Designing a nanobody against Glossina low molecular weight phosphotyrosine protein phosphatase

The target is the low molecular weight phosphotyrosine protein phosphatase of Glossina: MAKKILMVCSGNGLCSSIAEAVMAEIIEEAGLSYYWEVDSAAVGGWNLNYSSDEGPLSLCTDNGVLFLKRARQMRLEDFERFNYIFGMNKEIVKDLKRMAPLNCKDRIQLLGDYGLAENESIIDGPYNENNNEDLKLVYQKCTIACDAFLTEYAAIVQEMYD

The starting nanobody, numbered sequentially along its chain, is: QVQLVESGGGLVQPGRSLRLSCAASGYISIALYAAWYRQAPGKQRELVASIKGDGSIKYADSVKGRFTISRDNGKNTVYLQMNSLKPEDTAVYYCNVRRKGYWGQGTQVTVSS

Predicted starting complex, target first:
Amino acid sequence: MAKKILMVCSGNGLCSSIAEAVMAEIIEEAGLSYYWEVDSAAVGGWNLNYSSDEGPLSLCTDNGVLFLKRARQMRLEDFERFNYIFGMNKEIVKDLKRMAPLNCKDRIQLLGDYGLAENESIIDGPYNENNNEDLKLVYQKCTIACDAFLTEYAAIVQEMYD
Amino acid sequence: QVQLVESGGGLVQPGRSLRLSCAASGYISIALYAAWYRQAPGKQRELVASIKGDGSIKYADSVKGRFTISRDNGKNTVYLQMNSLKPEDTAVYYCNVRRKGYWGQGTQVTVSS
Repeated sequence: MAKKILMVCSGNGLCSSIAEAVMAEIIEEAGLSYYWEVDSAAVGGWNLNYSSDEGPLSLCTDNGVLFLKRARQMRLEDFERFNYIFGMNKEIVKDLKRMAPLNCKDRIQLLGDYGLAENESIIDGPYNENNNEDLKLVYQKCTIACDAFLTEYAAIVQEMYD
Repeated sequence: QVQLVESGGGLVQPGRSLRLSCAASGYISIALYAAWYRQAPGKQRELVASIKGDGSIKYADSVKGRFTISRDNGKNTVYLQMNSLKPEDTAVYYCNVRRKGYWGQGTQVTVSS
């Protein structure tokens, strides 16, 4: 049965949606789609339904255009549905651990702990969503973190099958 | 940021071998997806070989049995062993990490008498 990953950001739902899109692309490129599913959510958002009234978001990267949607609101059942729950900043991680059932708290981690230096580990920091360079930085951080997580997990699994 | 450094190209006689290397530096791993493409003069860039994180490997029909893609995850490096080279293999060879993602500058391989 596939492992399930949830990306969780603050209110506007954009940062976790970028992380979801990046992780999904890397999973598909790596041939790992049987092993992983990914989704995104937001917490504390007053305007999560706002994105349903807009067309698709887009982000111009050095390697093409990435099409995005804003993430849905986090639900309490998500804590038990997902094996890995990644907060996009430290405040989100603290909030998720406070909300989570006791047996689900160990699933909650900071996405930026993978592959990023400590002083760069906050992906969902202040950014201007209308500034392509700010969004490119979010995208780059997500790429580094998602790549590092999958690479680390793949190495562990390979050793187990020896 | 990300840098892909290709090496190992050159001029060789038909029937000889070359080994291309592509070392990735920066934040991107070659462990999940890496590929070699080539572009001959006047032709479109074509896939030569790819290797995915699940271990699956794909080769172009024209190189099967002669070329071998491999990688060393610890060195973040992907290789292309090219045996029994033919004049038709003459091209610039490009390293690629993530489809449509990161590309090297290319290394020339020329097979001629």

Every structure and binding effect described here comes from prediction, and none from measurement.

1. What happens when the nanobody's Asp54, in CDR2, becomes tyrosine, D54Y? The mutant ranks lower than the starting design, which remains the parent, the best design so far. Asp54 makes a backbone-to-backbone hydrogen bond with the target's Ala30, at the end of a helix, and rests against Gly31 in the following loop. Tyrosine has the same backbone atoms, so its bulky ring or the lost charge may be the trouble, but the mutant has no reliable modelled complex in which to check.

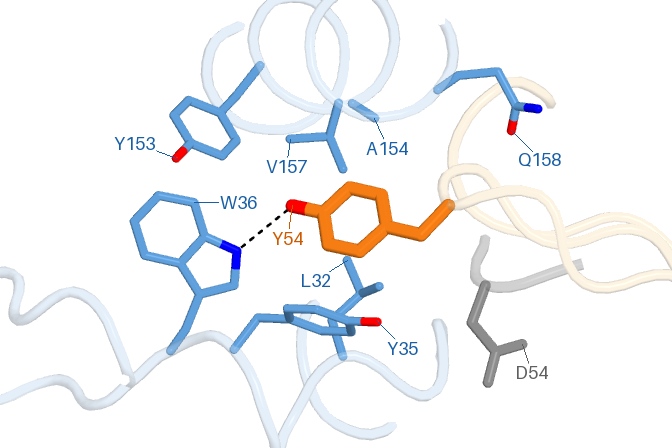
D54Y, with the old side chain in gray, the new one in orange and target residues, including Leu32, Tyr35 and Tyr153, in blue. The close-ups each come from a single predicted structure, whose polar contacts are dashed; the text goes by what most predictions agree on, which may be fewer bonds.

2. How does the nanobody fare with Y27F in CDR1 and G101V in CDR3? The pair is predicted to be neutral, and the parent stays. Phe27 lies against the target's Ile144 just as Tyr27 does, which suggests that this hydrophobic contact needs no hydroxyl. Val101 settles against the target's Asn63, which Gly101 only grazes, without any evident net benefit.

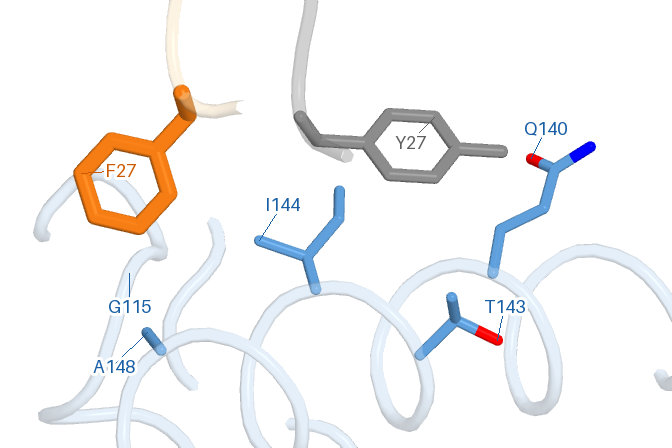
Y27F, shown with the target's Gln140, Thr143 and Ile144.

3. What does K52F do in CDR2? Its predicted effect is negative, so lysine stays. Lys52 leans on the target's Ala30, next to the acidic Glu28 and Glu29. A flexible, positively charged chain plausibly suits that neighborhood better than a rigid, uncharged ring, although the mutant's placement is too uncertain to show this.

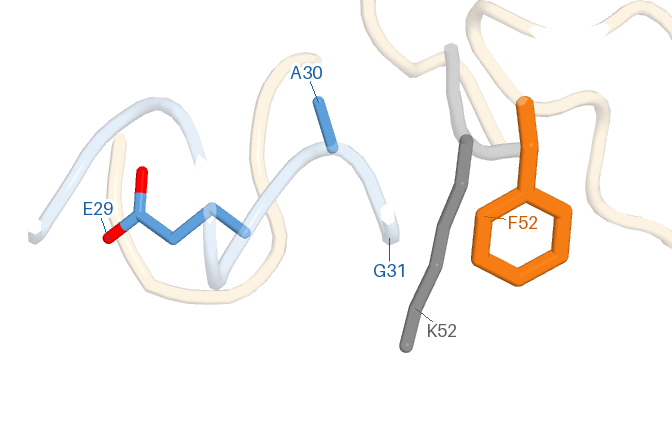
K52F, beside the target's Glu29, Ala30 and Gly31.

4. Suppose Y27M in CDR1 comes together with R99K in CDR3: what then? This mutant is predicted to bind better and becomes the parent. Met27 keeps the contact with the target's Ile144 and also reaches Gly115, perhaps because its flexible chain can follow the surface. Lys99 still lies against the target's Glu29, but lacks the salt bridge that Arg99 makes with Glu28. It is tempting to credit methionine, yet the changes arrive together and their shares cannot be separated.

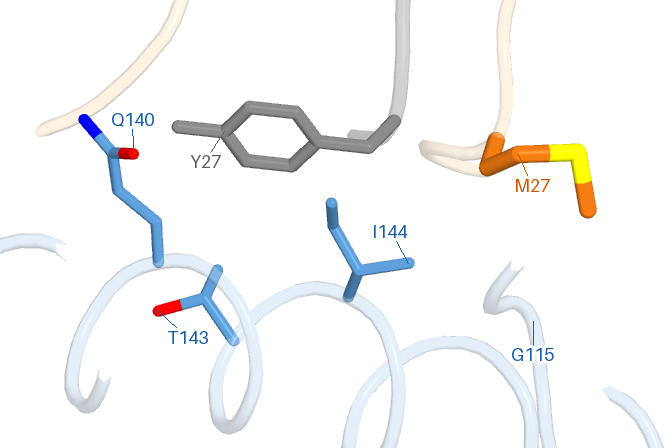
Y27M, with the target's Gly115, Thr143 and Ile144.

5. Where does R98L, in CDR3, leave the design? It ranks far lower, and the parent keeps its arginine. Arg98 forms salt bridges with the target's Glu25 and Glu29, one helical turn apart, while resting on Ile26. Leucine could offer a hydrophobic surface to Ile26, but has no charge for the glutamates. The mutant gives no dependable binding arrangement, consistent with these salt bridges anchoring the interface.

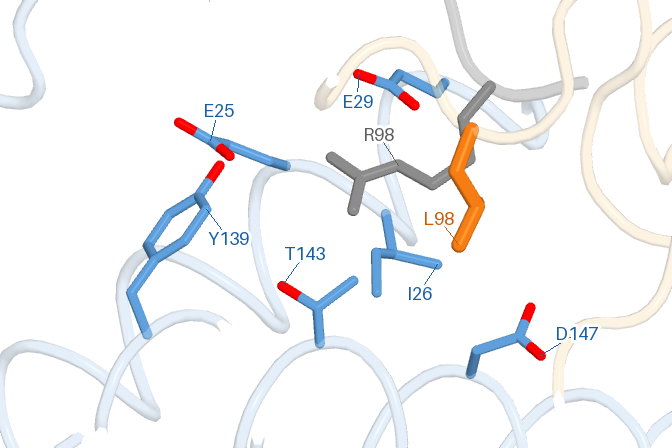
R98L, shown with the target's Glu25, Ile26 and Glu29.

6. What follows from M27W in CDR1? The change is predicted to be beneficial, and this mutant is the new parent. Where Met27 touches the target's Gly115 and Ile144, Trp27 spreads along the helix over Thr143, Ile144 and Asp147. Other contacts shift too: the nanobody's Ile28 leaves Asp147, Ser29 loses its backbone hydrogen bond to that residue, and Tyr33 comes to rest on the target's Glu29. Broad coverage by the indole ring seems to outweigh the losses.

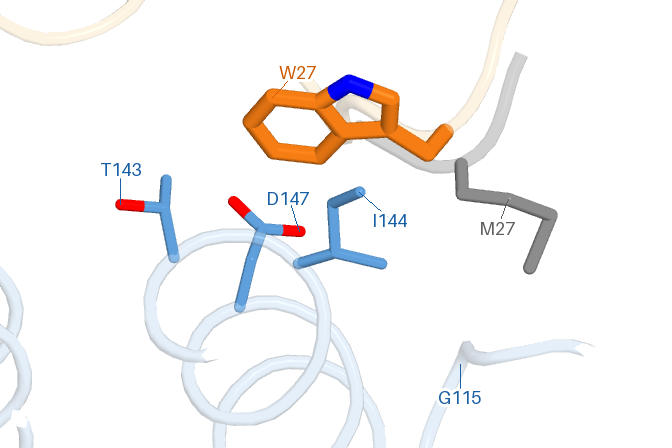
M27W, with the target's Gly115, Thr143, Ile144 and Asp147.

7. How do L32D in CDR1 and K100R in CDR3 play out together? The predicted effect is strongly negative, and neither is kept. The nanobody's Leu32 sits between target helices, against Ala30, Asp147 and Leu150, whereas Lys100 only brushes Glu25, Glu29 and Asn63. Aspartate would put a negative charge into a largely hydrophobic site beside another aspartate. That makes L32D the likelier cause, but with paired changes and no trustworthy complex, K100R cannot be cleared.

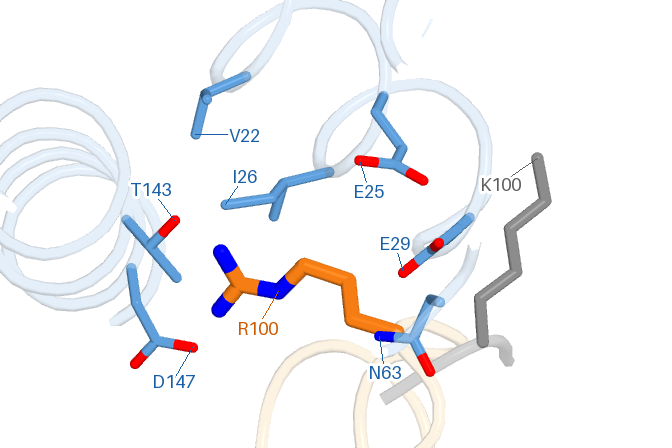
K100R, with the mutant superimposed on the parent's pose, near the target's Glu25, Glu29 and Asn63.

8. What comes of two changes within CDR1, S29H and Y33R? The mutant ranks higher and takes over as the parent. Ser29 simply rests on the target's Thr151; His29 lies against both Thr151 and Asp147, and hydrogen-bonds to Asp147 through its side chain as well as by a backbone bond. Arg33 touches the target's Glu29 as Tyr33 does, bringing positive charge near an acidic stretch, though without a salt bridge of its own. In CDR3, Lys99 gains a salt bridge with the target's Glu28. Any of these could contribute, and this mutant alone cannot divide the credit.

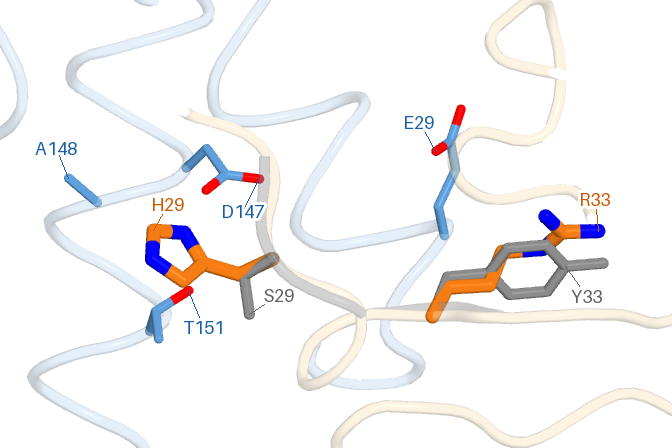
S29H and Y33R, with the target's Glu29, Asp147 and Thr151.

9. What if position 27 returns to its original residue, W27Y? The mutant is predicted to bind worse, so tryptophan stays. Tyr27 retains the contact with the target's Ile144 but gives up Thr143 and Asp147. Because this is a single change, it supports the inference that the extent of the ring matters here, and that being aromatic is not enough to match tryptophan.

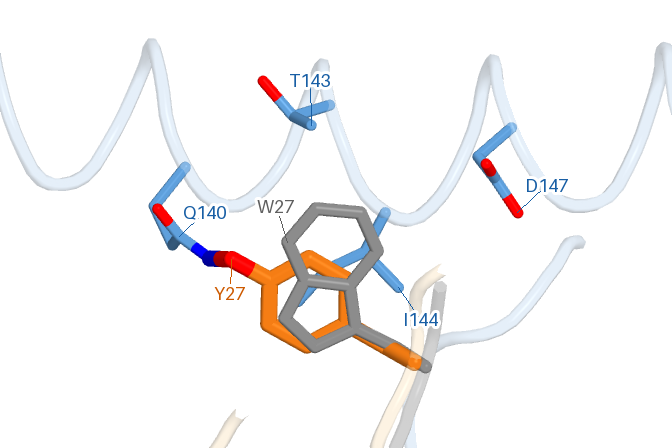
W27Y, beside the target's Thr143, Ile144 and Asp147.

10. Does lengthening the acidic side chain in CDR2, D54E, make a difference? It ranks about level with the parent, which is retained. Glu54 makes the same backbone hydrogen bond with the target's Ala30 and the same contact with Gly31. A bond between backbones can survive a modest side-chain change, though the earlier tyrosine mutant suggests that this tolerance has limits.

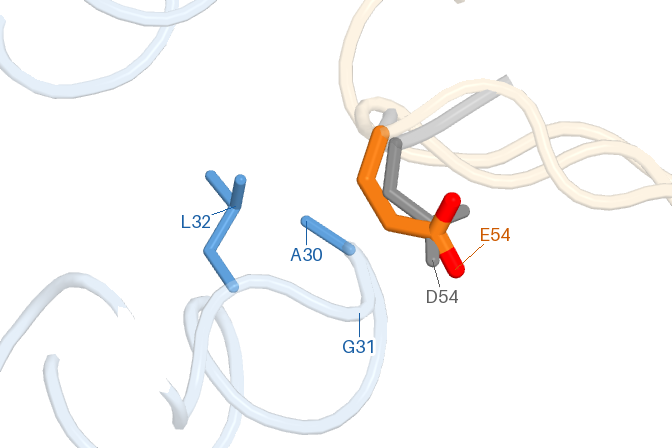
D54E, with the target's Ala30, Gly31 and Leu32.

11. And what happens when K52R accompanies D54E? The combination is predicted to be neutral, leaving the parent in place. Arg52 keeps lysine's contact with the target's Ala30 and extends to Gly31, while Glu54 again preserves the contacts of Asp54. Since D54E alone is also neutral in the predictions, arginine appears to be an even exchange for lysine. Both are long and positively charged, unlike the phenylalanine tried earlier.

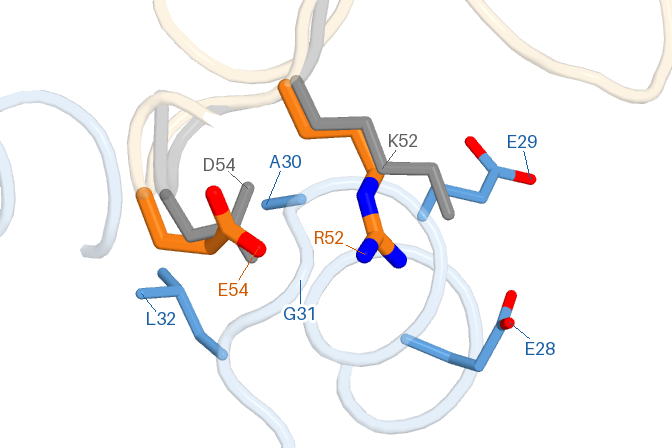
K52R and D54E, shown with the target's Glu29, Ala30 and Gly31.

12. What is the effect of L32M in the nanobody's CDR1? The predicted effect is negligible, and the parent keeps leucine. Met32 holds on to the target's Ala30 and Leu150, trading Asp147 for Ile26. In CDR3, Arg98 now touches the target's Asn63 and Gly101 makes a backbone hydrogen bond to it. The site seems to accept another hydrophobic chain of similar size, and the added contacts do not translate into a higher rank.

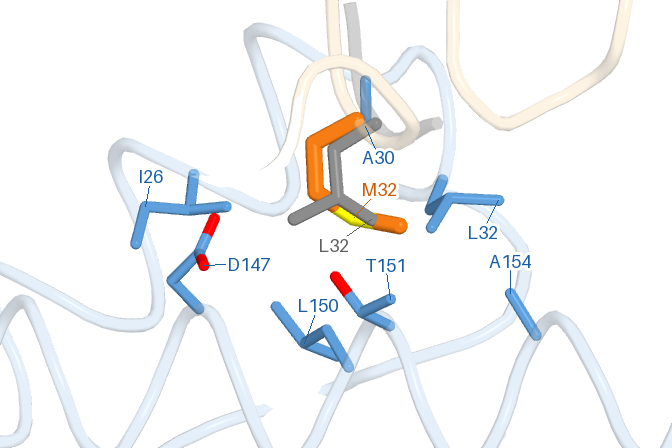
L32M, with the target's Ile26, Ala30, Asp147 and Leu150.

13. How does CDR1 respond to L32H with R33K? The pair is predicted to be strongly deleterious and is discarded. No credible complex emerges, so only the parent's contacts can guide us. Histidine would place a polar ring where leucine meets the target's Ala30, Asp147 and Leu150, while lysine would preserve the positive charge of Arg33 beside the target's Glu29. The first change is chemically the larger and probably the more disruptive, but neither is tested alone.

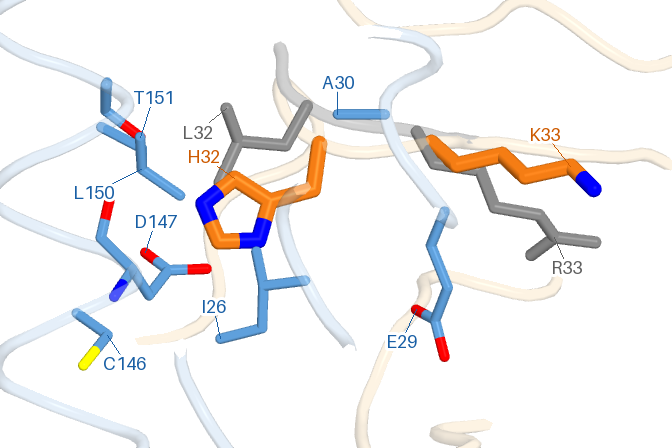
L32H and R33K, overlaid on the parent's pose, with the target's Glu29, Ala30, Asp147 and Leu150.

14. What does the single CDR1 change H29N bring? It ranks lower, and histidine is retained. Asn29 still touches the target's Asp147 and Thr151, and hydrogen-bonds to both, but the backbone hydrogen bond to Asp147 is gone. The imidazole may fit this helix face better, or hold the loop where that backbone bond can form. With everything else unchanged, the comparison shows that histidine is preferred over asparagine in the model, even though asparagine finds a new hydrogen-bond partner.

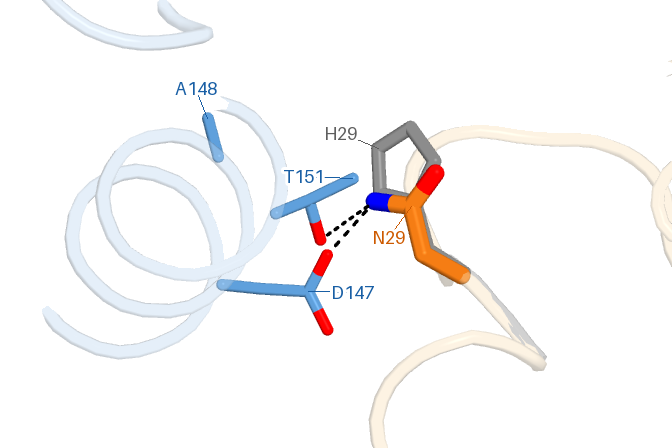
H29N, beside the target's Asp147, Ala148 and Thr151.

15. What results from L32N in CDR1 together with G53N in CDR2? The mutant is predicted to bind far worse, and the parent stands. Asparagine would put a polar amide in leucine's place against the target's Ala30, Asp147 and Leu150. Gly53 makes a backbone-to-backbone hydrogen bond with Ala30, and adding a side chain could crowd that close approach or strain the loop. The modelled placement is unreliable, and either change, or both, may be responsible.

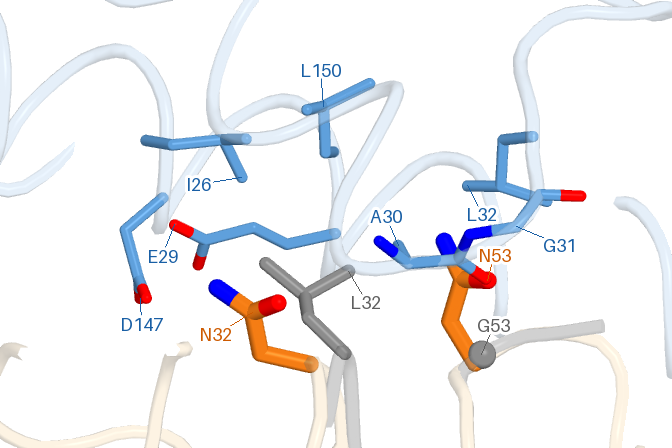
L32N and G53N, superimposed on the parent's pose, with the target's Ala30, Gly31, Asp147 and Leu150.

The best design overall is the parent established by mutant 8. It carries Y27W, S29H, Y33R and R99K, ranks far higher than the starting nanobody, and has a confidently predicted interface. Its sequence is: QVQLVESGGGLVQPGRSLRLSCAASGWIHIALRAAWYRQAPGKQRELVASIKGDGSIKYADSVKGRFTISRDNGKNTVYLQMNSLKPEDTAVYYCNVRKKGYWGQGTQVTVSS

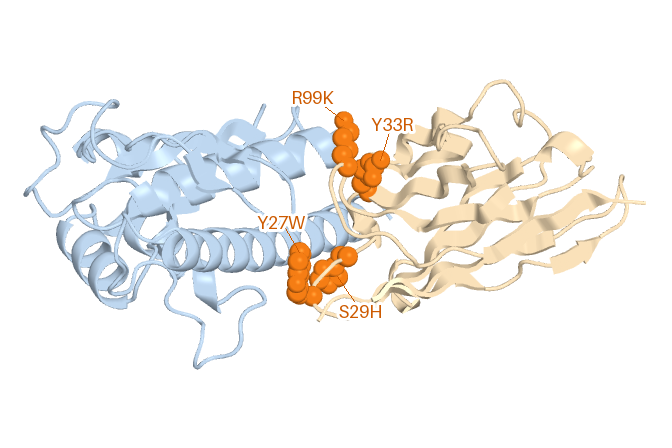
The whole final complex, with the target in pale blue, the nanobody in pale orange and side chains that differ from the start as orange spheres.

So what does this target want from a binder? Along the target helix running through Thr143, Ile144, Asp147 and Thr151, the predictions favor a broad tryptophan ring at nanobody position 27 and a histidine at 29 that hydrogen-bonds to Asp147. Between the helices, against the target's Ala30 and Leu150, they favor leucine or methionine at 32. Facing the target's Glu25, Glu28 and Glu29, they favor positive charge, most clearly Arg98 with its salt bridges; Arg33 and Lys99 fit this pattern, though each enters alongside another change. In CDR2, they favor keeping the backbone bonds from positions 53 and 54 to the target's Ala30, with lysine or arginine at 52, glycine at 53, and aspartate or glutamate at 54. The predictions argue against leucine in place of Arg98, phenylalanine at 52, tyrosine at 54, and a polar or charged residue at 32, although that last warning rests entirely on paired changes.